Swapping side chains on a minibinder for a DNA methyltransferase repair protein

The target was methylated-DNA--protein-cysteine methyltransferase from Paenibacillus.

Target sequence: MNMNINQSPNRNMIYHHTLNLGNREWTLWASNKGLIRVSYPQDGGQLPAAWLKMYAPDYEFLEGARRFEQLGVIELLRRYFDGETVDFNSLALDLWGTPFQQEVWRGLLTIPHGEVATYKELAARIGRPLAVRAVGTANGQNPLPVIVPCHRVIGANGTLTGYRGGLQLKQELLQLEGILNVKAAGHERFAF

Starting minibinder, 64 residues: QPSSSAIEYLLEKADELKEEFKLDDEQLKALFARYMGDIKDWDLEDLQIFIADVKSILEILKNN

Every structure and outcome described here was computed, and none rests on a binding measurement.

Step 1 made the binder swaps R34->F/D43->N, a predicted gain, and both were kept. In the binder's second helix, R34 had only grazed the target's A50 and M54, whereas phenylalanine settled against them, as suits a nonpolar patch. In the following loop, N43 turned a faint contact with the target's L130 into a hydrogen bond to its backbone. Binder D41 also gained a salt bridge to target R133. Either swap could have supplied the benefit.

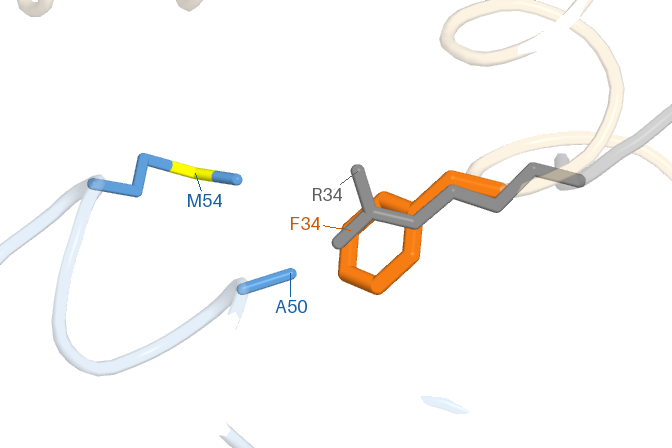
R34->F beside target A50 and M54, with the old side chain in gray, the new one in orange and target residues in blue. Throughout, dashed lines are the polar contacts of just the one model drawn; the text goes by what most predictions agree on, which may be fewer bonds.

Step 2, D46->E in the binder's third helix, was favored by the calculation and carried forward. Aspartate had hydrogen-bonded to the backbone of the target's R133 and A134, and glutamate reached that of V132 as well. These residues begin a helix, where exposed backbone NH groups welcome a negative charge. The longer side chain probably placed its carboxylate better, outweighing some packing lost by binder E45 and I49.

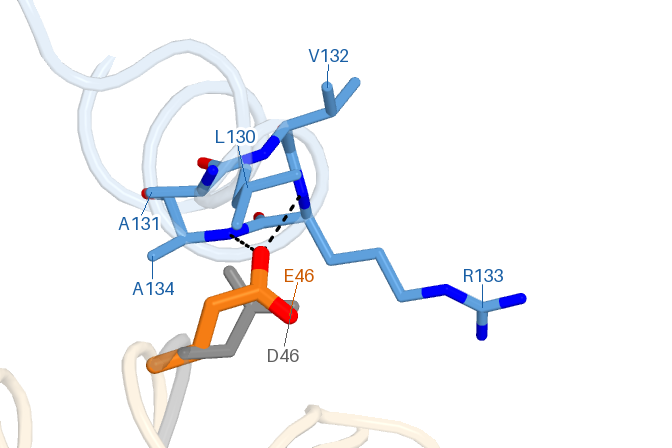
D46->E with target residues L130 through A134.

With Q1->G/K22->G/S56->F, step 3 was predicted to bind more tightly and became the best design so far. Binder positions 1 and 22 had no lasting contact with the target before or after. In the third helix, serine had merely brushed the target's P99, while phenylalanine lay against both T98 and P99, and binder I60 gained contact with target Y55. The ring's broad surface is the likeliest cause, though it was not tested alone.

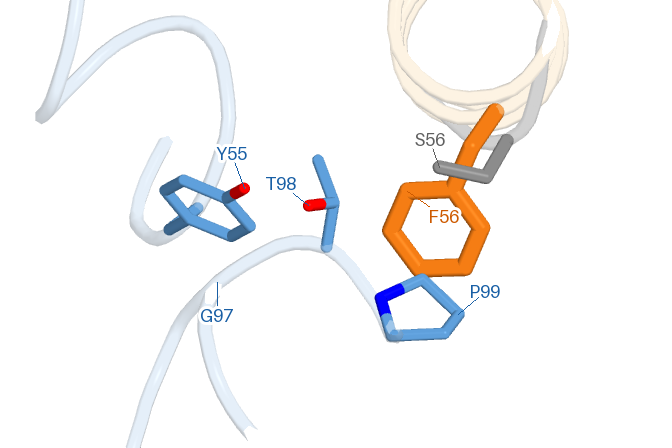
S56->F near target Y55, G97, T98 and P99.

Step 4 tried E46->F/D53->S/I57->M, a large predicted loss. The variant could not be placed reliably on the target, so its contacts are unknown. Previously, E46 had bonded to the target's backbone, D53 had hydrogen-bonded to target T98, and I57 had rested on target M54 and T98. Phenylalanine cannot replace glutamate's hydrogen bonds, which makes it one plausible culprit.

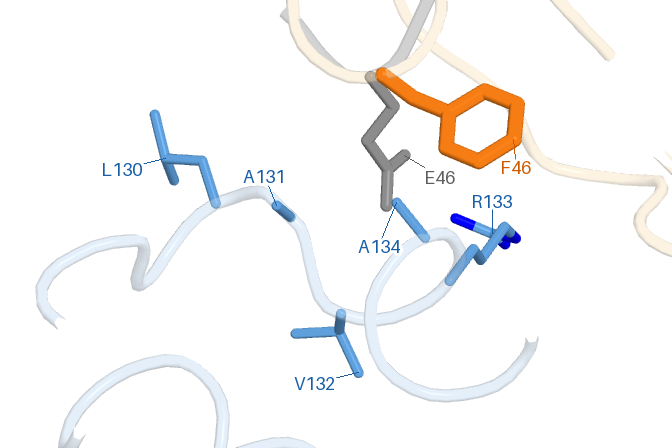
E46->F by target L130 through A134, with the variant laid onto the earlier design's pose.

Step 5, E45->L/I57->N, was disfavored and dropped. Leucine made firmer contact with the target's L130 than glutamate had. However, N57 gave up isoleucine's packing against target M54 and T98, only skimming Y55 and T98, and binder F34 also lost M54. A small polar side chain seems a poor match for that greasy surface.

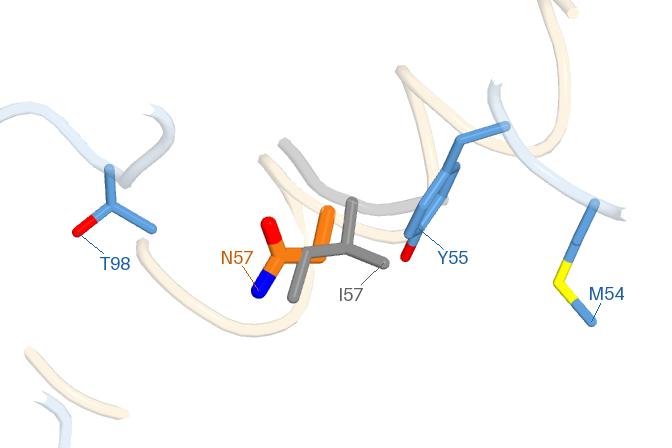
I57->N with target M54, Y55 and T98.

Step 6 paired E45->L/F56->L and was predicted to bind much more weakly. L45 again leaned on the target's L130, while L56 retained target P99 but lost T98. Further along the binder, I60 parted from target Y55, and L61 and N64 from target K53. The ring at 56 may help seat this whole end of the helix, although the swap at 45 could share the blame.

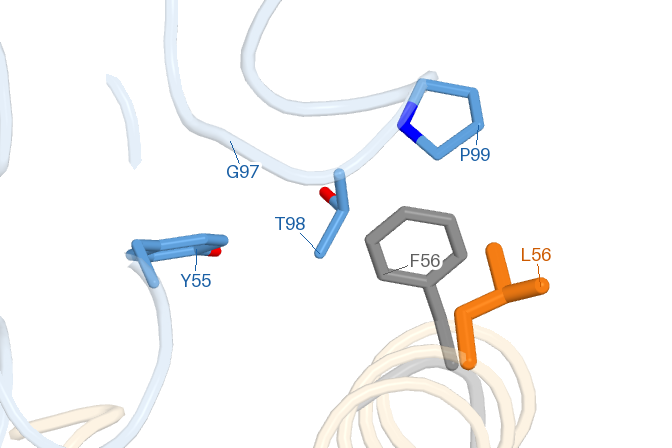
F56->L near target Y55, G97, T98 and P99.

In step 7, E45->Y/E46->D/L61->Y brought a predicted loss. Y45 rested against the target's L130, but the shorter D46 missed the backbone of target V132, and Y61 kept target M54 while losing leucine's contact with K53. The result agrees with the preference for glutamate in step 2, though the tyrosines may have contributed.

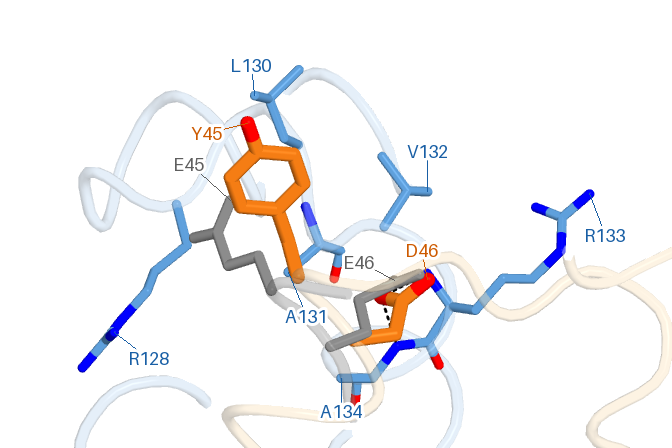
E46->D and E45->Y with target R128 and L130 through A134.

Step 8 made the single swap M36->A, which the calculation favored, and it was kept. This binder loop position touched the target's T137 and Q141 only lightly with either side chain. The contacts do not explain the gain.

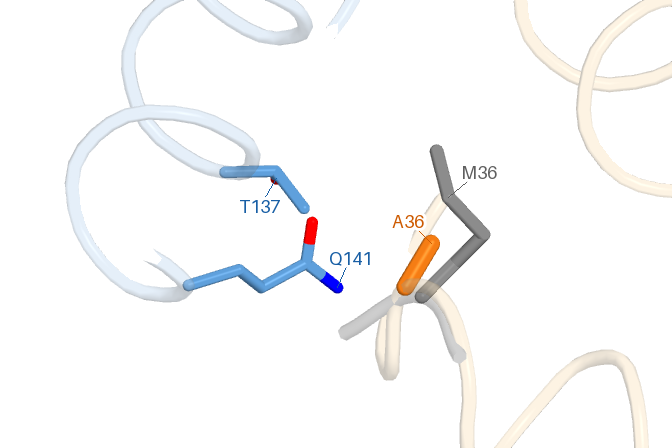
M36->A beside target T137 and Q141.

Step 9, E46->L/N64->V, was strongly disfavored, and no dependable bound arrangement emerged. E46 had hydrogen-bonded to the backbone of target V132 through A134, and the binder's terminal N64 to that of target K53 and M54. Nonpolar side chains cannot form such bonds, so the variant may have loosened both ends of the interface at once.

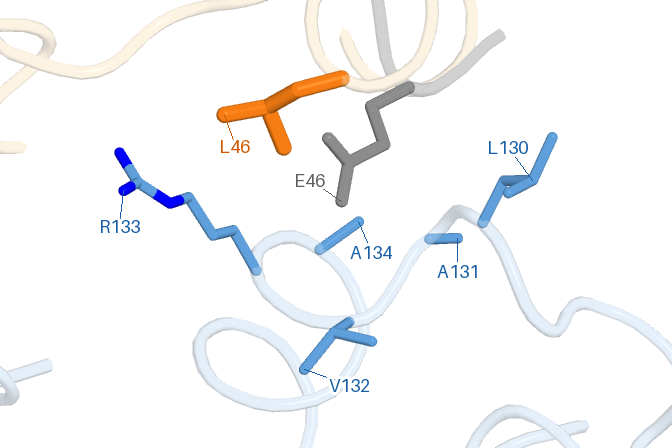
E46->L with target residues L130 through A134.

Step 10 combined A36->M/E46->G/F56->Y for a large predicted loss. M36, which undid step 8, found no stable contact, and Y56 covered the target's T98 and P99 much as phenylalanine had. Glycine lost glutamate's hydrogen bonds and scarcely reached target A134, while binder D41 slipped off target R133. The missing carboxylate is the most likely main cause.

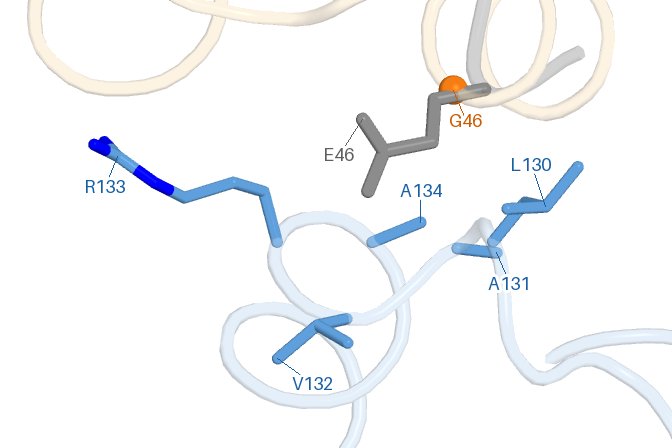
E46->G with target residues L130 through A134.

In step 11, P2->L/Y35->A left predicted binding about level, and neither swap was kept. Binder position 2 had no steady contact either way. In the second helix, alanine surrendered tyrosine's packing against the target's Q101 but retained the hydrogen bond to target Q141, which comes from the binder's backbone. Binder F34 gained contact with target W51, perhaps offsetting the loss.

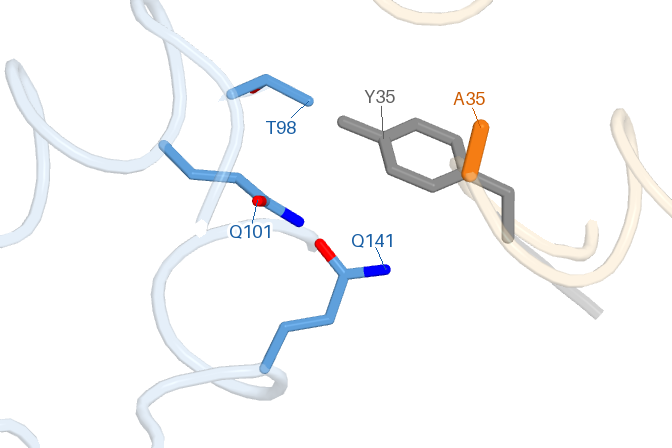
Y35->A near target T98, Q101 and Q141.

Step 12, I57->F, made little difference to the calculation and was set aside. Phenylalanine sat against the target's M54 and T98, as isoleucine had. Binder F34 picked up target W51 and binder F56 picked up target G97, while binder Y35 traded target Q101 for T137. Extra contacts did not by themselves amount to a predicted gain.

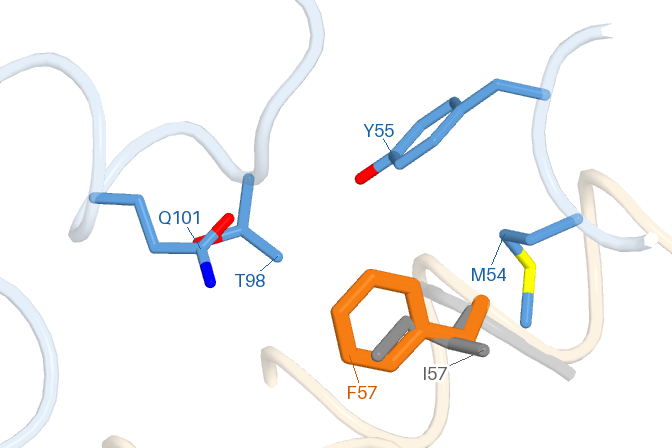
I57->F with target M54, Y55, T98 and Q101.

Step 13 tried D41->E in the binder's loop, with essentially no predicted change, so aspartate stayed. Both acids lay against the target's positively charged R133, and E41 added a backbone hydrogen bond to it. Side-chain length apparently mattered less here than at binder position 46.

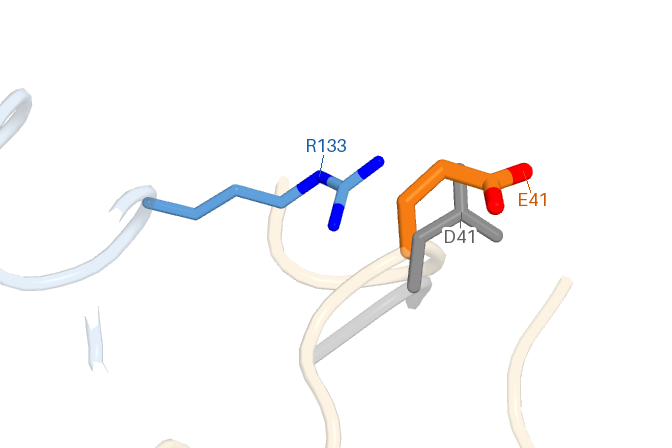
D41->E beside target R133.

Step 14 joined Y35->A/I57->F, was predicted to bind more tightly, and became the best design so far. A35 lost the target's Q101 but kept its backbone bond to Q141, and F57 took over the packing against target M54 and T98. Binder F34 and F56 gained target W51 and G97 respectively, while binder N64 lost its bond to target K53. Neither swap had helped in steps 11 and 12. Perhaps removing the tyrosine gave the new ring room to settle, though the contacts do not establish that.

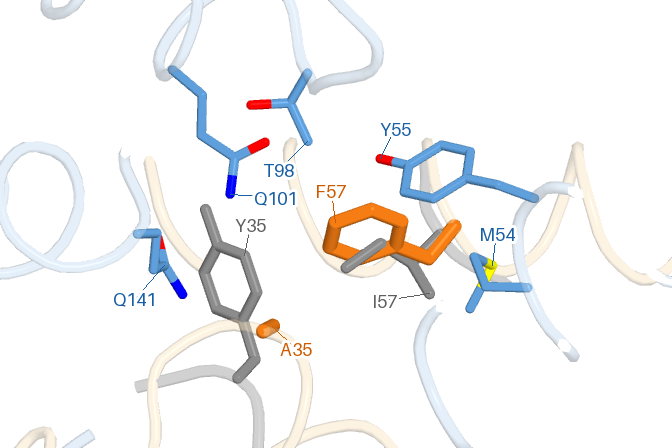
I57->F and Y35->A among target M54, Y55, T98, Q101 and Q141.

Step 15, K13->G/A33->N, was neutral in the calculation and was not adopted. These positions, in the binder's first and second helices, made no persistent contact with the target in either form, which fits the result.

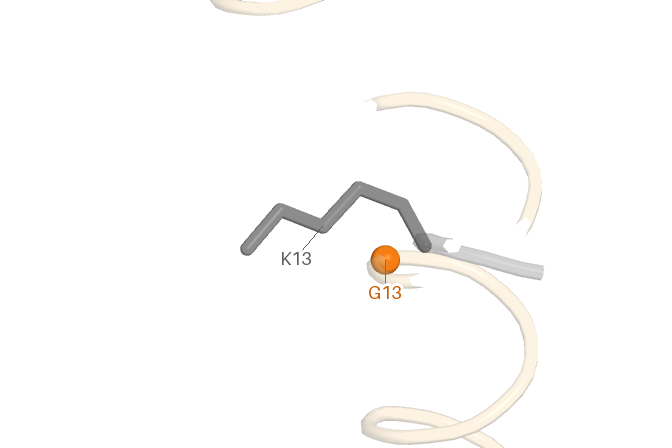
K13->G, with no target residue close enough to be drawn.

Step 16 made the swaps N43->T/F57->Q and was predicted to bind far more weakly. Threonine preserved the hydrogen bond to the backbone of target L130, and glutamine still touched target M54 and T98. Yet binder F34 lost target A50, W51 and M54, and new bonds from binder E45 to target R128 and from binder N64 to target K53 did not compensate. As in step 5, a polar residue at 57 coincided with poorer packing by F34, suggesting that the two positions work as one hydrophobic cluster.

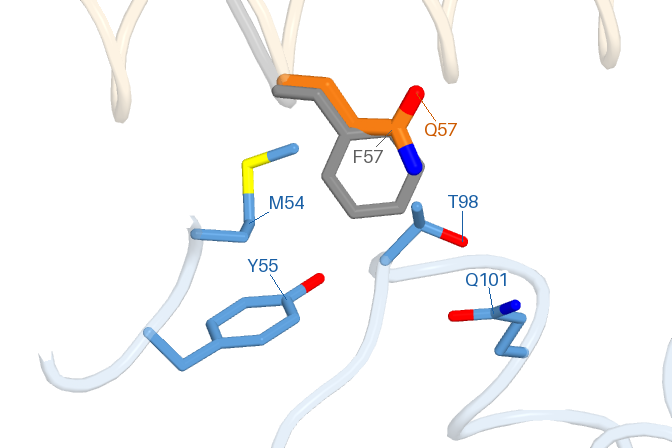
F57->Q with target M54, Y55, T98 and Q101.

The best design overall came from step 14. It carried Q1->G/K22->G/R34->F/Y35->A/M36->A/D43->N/D46->E/S56->F/I57->F, had a confidently modelled interface, and was a large predicted gain over the start.

Final sequence: GPSSSAIEYLLEKADELKEEFGLDDEQLKALFAFAAGDIKDWNLEELQIFIADVKFFLEILKNN

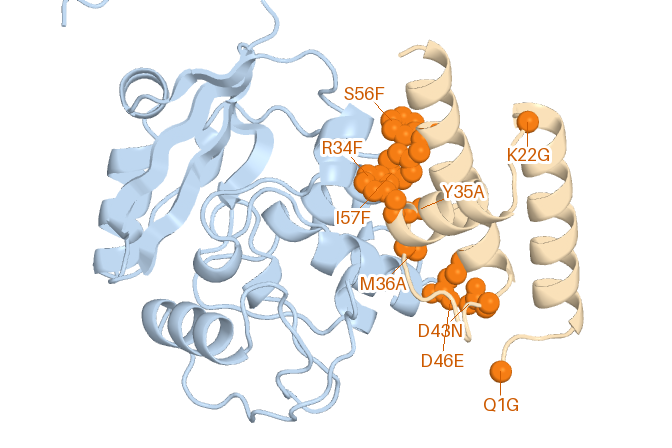
The whole final complex, with the target in pale blue, the binder in pale orange and the side chains that differ from the start as orange spheres.

Against this target, the predictions favor a polar anchor combined with a broad nonpolar patch. The anchor is glutamate at binder position 46, bonded to the backbone of target V132 through A134. Around it, the binder's acid at 41 and W42 rest on target R133, and a small polar side chain at 43 bonds to target L130. The patch uses phenylalanines at binder positions 34 and 57, together with I60 and L61, to surround target M54. Binder F56 covers target G97 through P99, and binder D53 hydrogen-bonds to target T98. Alanine is favored at binder position 36, and at 35 when paired with F57.

The calculations argue against removing the carboxylate at binder position 46, putting a polar amide at 57, or replacing the ring at 56 with leucine. Variants with a bulky hydrophobic residue at 45 were also disfavored. Each of these warnings comes from swaps made in combination, so they are less certain than the predicted preferences for E46 and A36, which were tested singly.